# Designing a minibinder for a YCII-related domain-containing protein

The surface that the binder covers on its target, a YCII-related domain-containing protein, is mostly helical, with some loop and a little strand. It mixes acidic side chains with hydrophobic and neutral polar ones.

Target sequence: MTKQQFFFRLIPPRPTFAEDMDDDEQELMRQHITYMGEYFEAGTVLAYGPVQDPDGWFGIALLEVLHHDEAVQFAENDPTVLAGLNSYSIAPMHIAAARGFRAEPSA

Starting binder, 92 residues: MSAFERFLAVIRKGDKADITAEELIELMEKAYEDAGPELKAQYVGRGIKLLISRDPSQEVFERGKALLKKLADYEPTFIRYAAKRLKAAEEQ

Computed backbone of the complex, before any changes:
């Protein structure tokens, strides 16, 4: 029973979203950040964050789960996806290597 | 299959769903009756997003607003965001 990795992409409703969120959109994004953090602490999310693409920011996460169905459930339960704010895509991936990039985290 | 289960199947298909605005609002109203309020509130935003894309009549807009009013006490940000989108689409 080997865990698999997936690439999760969070797709904003418009290219200017990072610059022009209204208050409700900002609140939903705060809930999203909490959601990602919880699954990061649980080990499901290996890495996550915004990609600052000049054509429009979007979000990503690297997922490690047992089955594709679990990756889909993760994406479907994102608060911004539930609310209809963001859409998403998921693709399987192979993580060839990963390196820590921060000074020593607590723990 | 319950109305709520049918609703979930429809929103999963999204833009590919073979459903009119009139059929969708009727399904959402029935799904509200089938499922608990908290579950309905979780998915109503996706339903409203899809509804807007189906060029609703004024009657359908009024039914959408009425449904959101019934859900107002559950997940206020989800409901408020859905209502804001519905109002903006109606005013186009």
């Amino acid at each position: 029973m080997t865990k698999q990795q997936f690439f999760f992409r969070l797709i904003p409703p418009r290219p200017t979203f990072a610059e022009d969120m209204d208050d409700d959109e900002q609140e939903l994004m705060r809930q999203h950040i909490t959601y990602m953090g919880e699954y990061f602490e649980a080990g499901t999310v290996l890495a996550y964050g915004p990609v600052q693409d000049p054509d429009g920011w979007f979000g990503i996460a690297l997922l490690e789960v047992l089955h594709h169905d679990e990756a889909v459930q993760f994406a479907e339960n994102d608060p911004t996806v539930l609310a209809g704010l963001n859409s998403y895509s998921i693709a399987p991936m192979h993580i060839a290597a990963a390196r820590g990039f921060r000074a020593e985290p607590s723990a | 299959m319950s109305a709520f289960e049918r609703f979930l199947a429809v929103i999963r298909k999204g833009d590919k769903a073979d459903i009119t605005a009139e059929e969708l609002i009727e399904l959402m109203e029935k799904a509200y009756e089938d499922a608990g309020p908290e579950l309905k509130a979780q998915y109503v935003g996706r339903g409203i997003k899809l509804l807007i894309s189906r060029d609703p009549s004024q009657e359908v807009f009024e039914r959408g607003k009425a449904l959101l009013k019934k859900l107002a006490d559950y997940e206020p940000t989800f409901i408020r965001y859905a209502a804001k989108r519905l109002k903006a689409a109606e005013e186009q």

All structures and effects described here are computed predictions that no experiment has verified.

Binder helix 3 faces target Glu76, Val81, Leu82 and Gly84, while helix 5 spans target Asp22 to Leu28 and Pro79 to Leu85. Each round makes substitutions in the template, meaning the best binder so far.

## Helix 3 and the surrounding contacts

Round 1. Would the Lys40Leu variant bind more weakly than the starting design, or more strongly?

Prediction: Much more strongly, most likely. Neither side chain at this helix 3 position keeps steady contact with the target, so the contacts do not explain the gain. Leu40 enters the template.

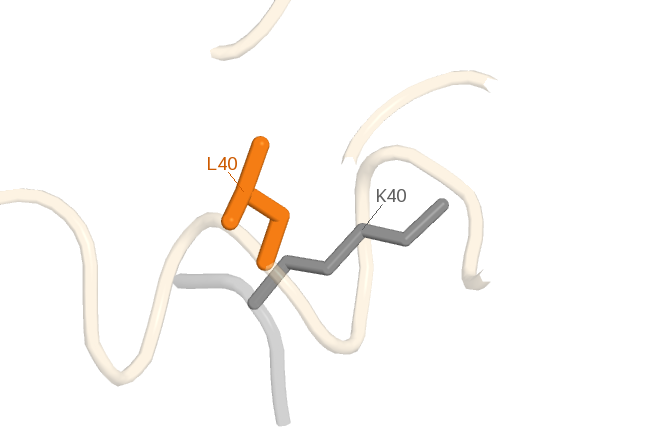
Lys40Leu, with no target residue near enough to draw; close-ups show old side chains in gray, new ones in orange and target residues in blue. In every panel, a dashed line is a polar contact in that particular model; the discussion ignores those that don't recur across predictions.

Round 2. Do Arg12Asp and Lys49Glu together compromise recognition of the target?

Prediction: Yes, severely. On helix 1, Arg12 forms a salt bridge with target Glu76, whereas Asp12 puts a like charge beside it. Glu49 rests against target Gly84 as lysine does, but binder Tyr81 and Arg85 lose their hydrogen bonds to target Glu25 and the Gly84 backbone, respectively. Repulsion is a plausible cause, though neither substitution is tested alone. Both are dropped.

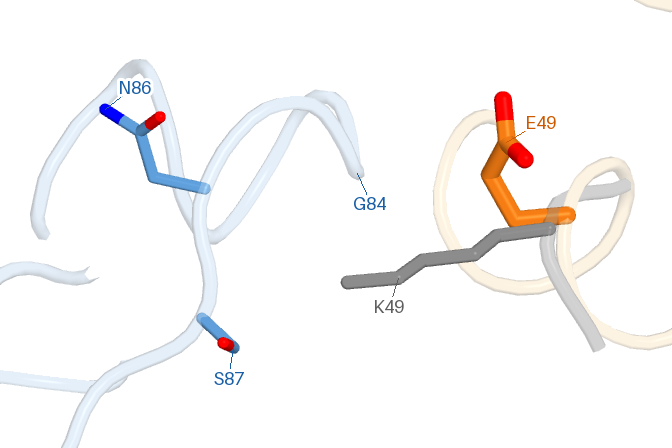
Lys49Glu beside target Gly84, Asn86 and Ser87.

Round 3. What is the expected effect of Tyr43Leu on binding?

Prediction: It should diminish binding. Tyr43 lies against target Leu82, which the smaller leucine only grazes. Lost packing may be the cost, even though binder Lys84 gains contact with target Asp24. The template stands.

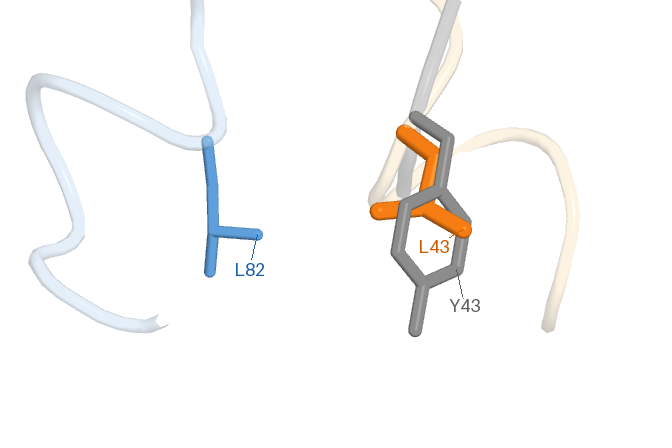
Tyr43Leu beside target Leu82.

Round 4. Would Arg46Tyr weaken or strengthen binding?

Prediction: It probably weakens it greatly. Arg46 pairs with target Glu76 and lies along Val81 and Leu82. The tyrosine variant cannot be placed reliably, so blaming the missing charge is an inference. Arg46 stays.

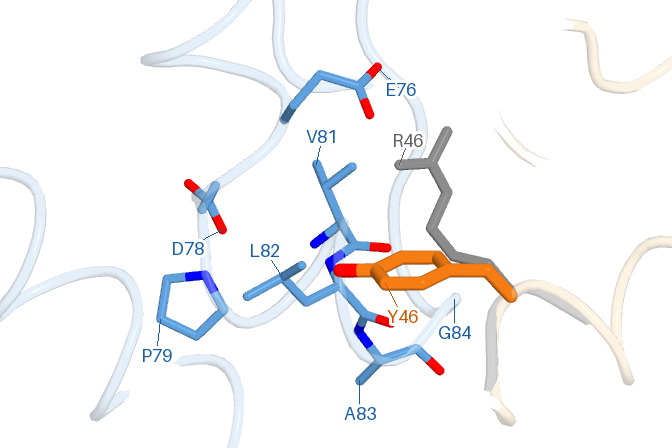
Arg46Tyr laid onto the template's pose, near target Glu76, Val81 and Leu82.

## Between the acidic patch and the Gly84 loop

Round 5. Do Thr77Val and Lys84Arg, both on helix 5, compromise recognition?

Prediction: Yes, recognition suffers. Val77 keeps threonine's contacts with target Glu27 and Leu28. Arg84 keeps lysine's salt bridges to target Asp22 and Asp24 and adds packing against Asp24. Nothing in these contacts accounts for the decline, and the pair is discarded.

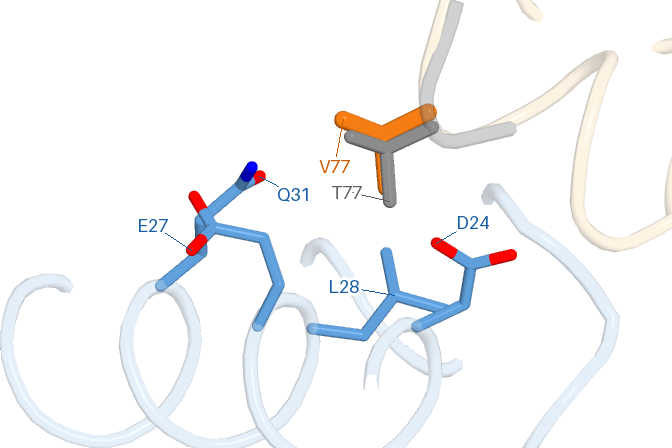
Thr77Val among target Asp24, Glu27, Leu28 and Gln31.

Round 6. How is Lys49Asp expected to affect binding?

Prediction: It should diminish binding sharply. Lys49 reaches from helix 3 to target Gly84, while the aspartate variant has no dependable pose. A short, negative side chain may be a poor replacement for a long, positive one against this acidic target. Lys49 remains.

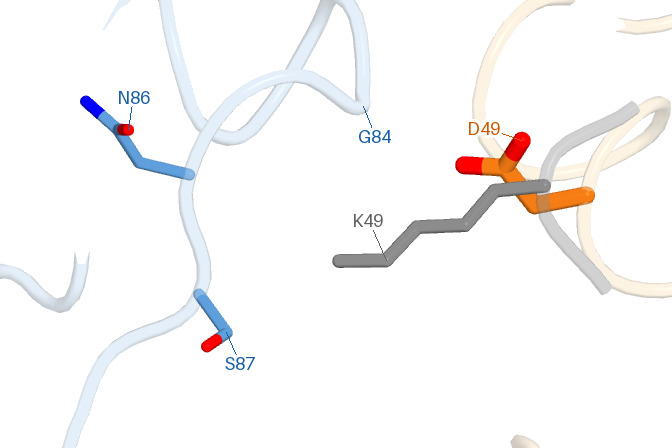
Lys49Asp near target Gly84, Asn86 and Ser87.

Round 7. Would the Phe78Leu variant bind more weakly than the template, or more strongly?

Prediction: More weakly, most likely. From helix 5, Phe78 covers target Leu28, Leu82 and Ala83, of which leucine retains only Ala83. Leucine seems too short to span this hydrophobic patch. Although binder Thr77 gains contact with target Asp24, the template is unchanged.

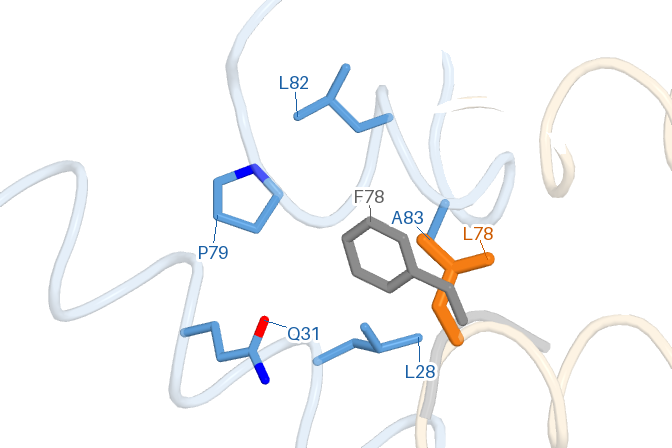
Phe78Leu facing target Leu28, Leu82 and Ala83.

Round 8. Does Phe78Tyr compromise recognition?

Prediction: No, recognition improves. Tyrosine preserves the ring's contacts with target Leu28, Leu82 and Ala83 and also meets Pro79. Its slightly longer reach may let it cover the patch more fully. Tyr78 is carried forward.

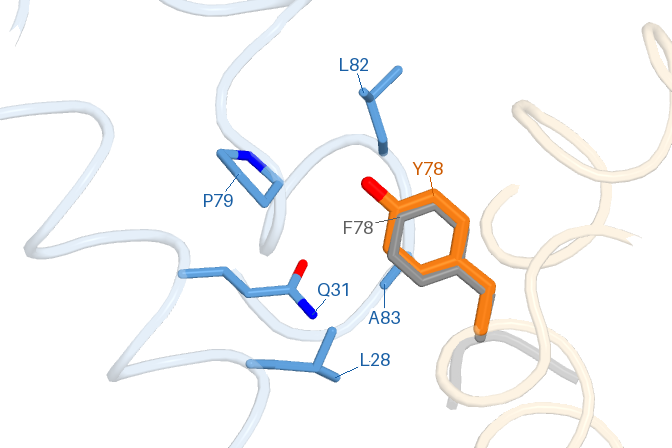
Phe78Tyr facing target Leu28, Pro79, Leu82 and Ala83.

Round 9. What should Lys49Tyr do to binding?

Prediction: It is expected to diminish binding greatly. Tyrosine only brushes target Gly84, where lysine packs. Binder Arg46 also trades its packing against target Leu82 for a hydrogen bond between their backbones. Since a neutral ring fares badly as well as the acids, lysine's charge or flexibility probably matters. Lys49 is retained.

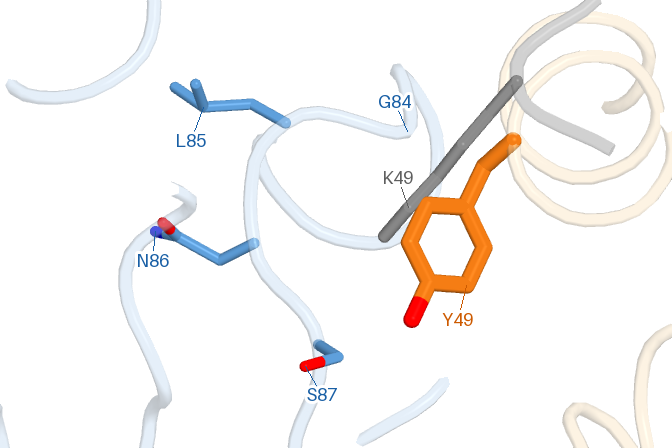
Lys49Tyr beside target Gly84, Leu85, Asn86 and Ser87.

## Around target Leu82 and Leu28

Round 10. Would Tyr43His with Tyr78Arg make binding weaker or stronger?

Prediction: Stronger, most likely. His43 has little of tyrosine's contact with target Leu82. Arg78 holds target Leu82 and Ala83 but gives up Leu28 and Pro79, while binder Thr77 gains target Asp24. Arginine's long stem and positive tip might suit a hydrophobic patch amid acidic residues, but the contacts do not clearly explain the gain, and neither substitution can be credited alone. Both join the template.

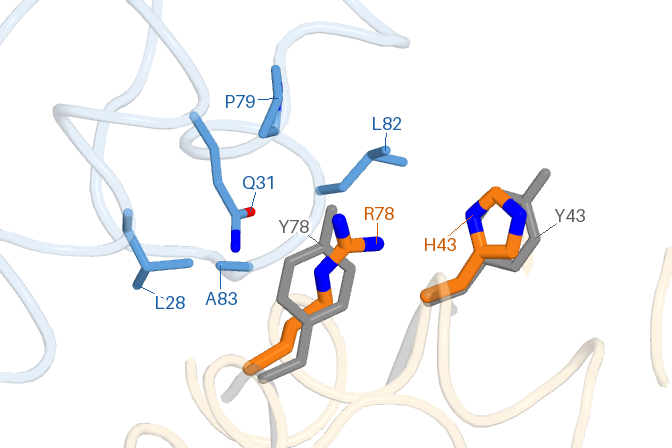
Tyr78Arg and Tyr43His, with target Leu28, Pro79, Leu82 and Ala83.

Round 11. Do Arg46Gln and Arg80Ala compromise recognition?

Prediction: Yes, it is compromised. Gln46 still lies against target Val81 and Leu82 and adds a backbone hydrogen bond to Leu82, but the salt bridge to Glu76 becomes a hydrogen bond. On helix 5, Ala80 loses arginine's salt bridge and nearly all contact with target Asp24. Binder Tyr81 also loses its hydrogen bond to target Glu25. Lost charge pairing at either site may be responsible, and both arginines stay.

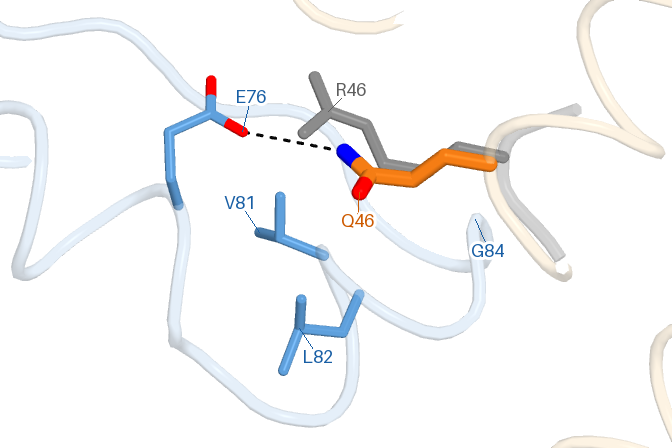
Arg46Gln near target Glu76, Val81 and Leu82.

Round 12. What is the expected effect of Thr77Lys?

Prediction: Binding should diminish. Thr77 nestles against target Asp24, Glu27 and Leu28, whereas lysine contacts only Glu27, forming a salt bridge. Binder Arg80 loses its packing against target Asp24, and binder Tyr81 its hydrogen bond to target Glu25. The new charge pair apparently cannot repay the poorer fit, so Thr77 remains.

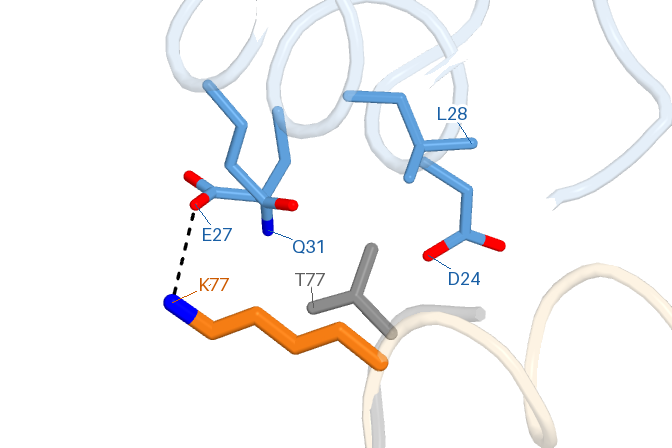
Thr77Lys among target Asp24, Glu27 and Leu28.

Round 13. Would Gln42Lys with Gly45Asn, both on helix 3, weaken or strengthen binding?

Prediction: They probably weaken it. Position 42 skims target Leu82 with either side chain. Gly45 lightly touches target Leu82, Ala83 and Gly84, while Asn45 presses against Ala83 and hydrogen-bonds to its backbone. Binder Lys49, however, loses target Gly84, perhaps through crowding. Neither substitution is kept.

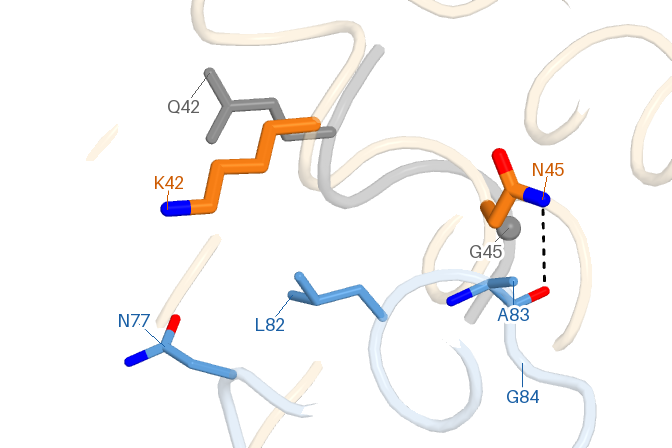
Gly45Asn and Gln42Lys, with target Leu82, Ala83 and Gly84.

Round 14. Does Gln42Glu compromise recognition?

Prediction: No, recognition is essentially unaffected. Glutamate, like glutamine, hardly meets target Leu82, which suggests that this position is peripheral enough to tolerate a negative charge. The template keeps Gln42.

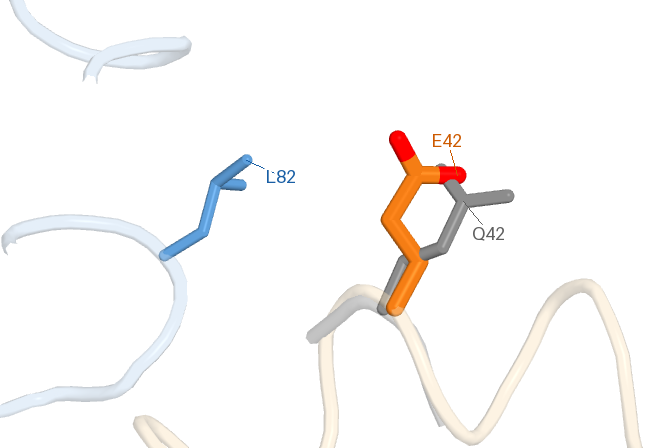
Gln42Glu beside target Leu82.

## Along helix 5

Round 15. How are Arg78Trp and Lys84Ile expected to affect binding?

Prediction: They should diminish it greatly. In the template, Arg78 rests on target Leu82 and Ala83, and binder Lys84 pairs with target Asp22 and Asp24. The variant's placement is uncertain, so tryptophan's bulk and the loss of positive charge are only possible causes. The template stands.

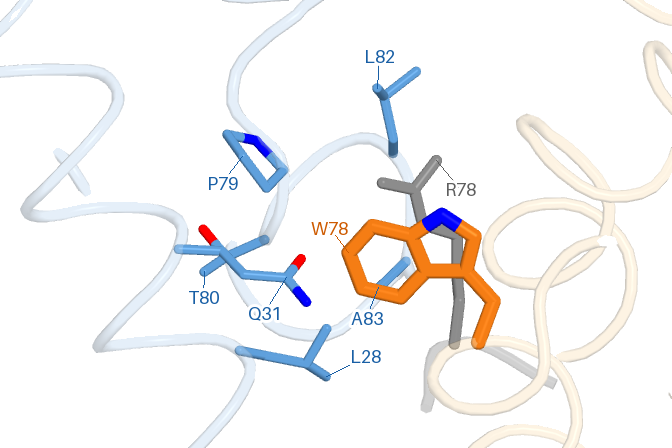
Arg78Trp laid onto the template's pose, near target Leu28, Pro79, Leu82 and Ala83.

Round 16. Would Arg80His with Tyr81Glu make binding weaker or stronger?

Prediction: Much weaker, most likely. Arg80 forms a salt bridge with target Asp24. Binder Tyr81 covers target Asp24, Glu25, Leu28 and Leu85 and hydrogen-bonds to Glu25. No trustworthy pose emerges for the variant, but removing a positive charge and a ring while adding an acid plausibly suits this acidic patch poorly. Both substitutions are dropped.

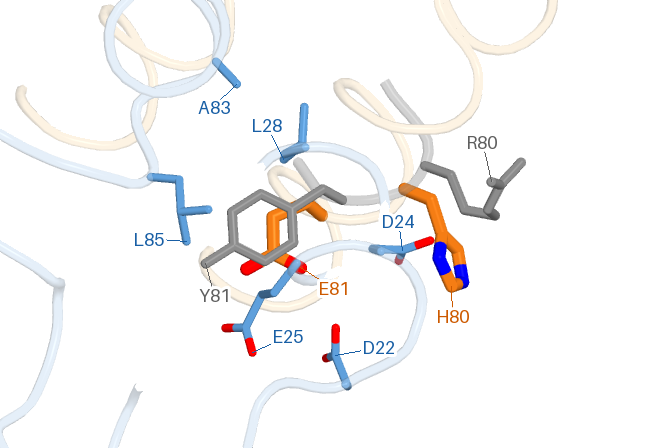
Tyr81Glu and Arg80His, with target Asp24, Glu25, Leu28 and Leu85.

Round 17. Does Tyr81Phe compromise recognition?

Prediction: No, it stays about the same. Phenylalanine keeps the packing against target Glu25, Leu28 and Leu85, without the Asp24 contact or the hydrogen bond to Glu25. The ring therefore seems to matter more than the hydroxyl. Tyr81 stays.

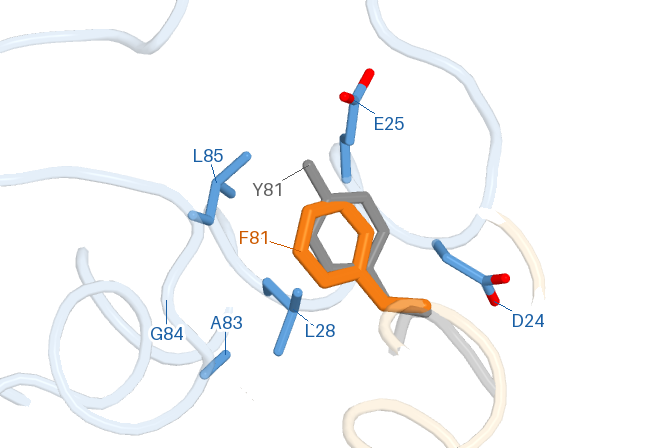
Tyr81Phe among target Asp24, Glu25, Leu28 and Leu85.

## The whole interface

The best design comes from round 10 and carries Lys40Leu, Tyr43His and Phe78Arg relative to the start. It is predicted to bind far better than the starting design, and its interface is modelled with confidence.

Final binder: MSAFERFLAVIRKGDKADITAEELIELMEKAYEDAGPELLAQHVGRGIKLLISRDPSQEVFERGKALLKKLADYEPTRIRYAAKRLKAAEEQ

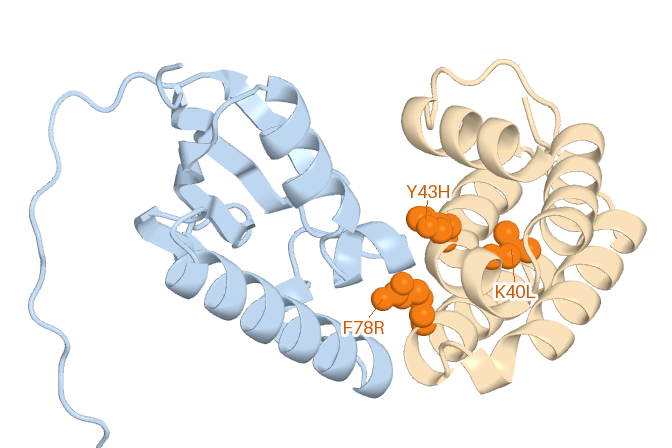
The final complex, with the target pale blue, the binder pale orange and side chains that differ from the start as orange spheres.

The predictions favor positive binder side chains opposite the target's acids: Arg12 and Arg46 at target Glu76, Arg80 at target Asp24, and Lys84 at target Asp22 and Asp24. At target Gly84, they favor binder Lys49, with Arg85 supplying a hydrogen bond to the target backbone.

For packing, they favor a compact threonine at binder position 77, an aromatic ring at 81, and enough reach at 78 to meet target Leu82 and Ala83, from tyrosine or from arginine accompanied by His43. Leucine is favored at 40 despite having no steady target contact.

They disfavor aspartate or tyrosine at binder position 49, tyrosine at 46, leucine at 43 or 78, lysine at 77, and combinations that remove salt bridges or set acids against acids. A new polar contact appears to be a poor trade when neighboring contacts are lost with it.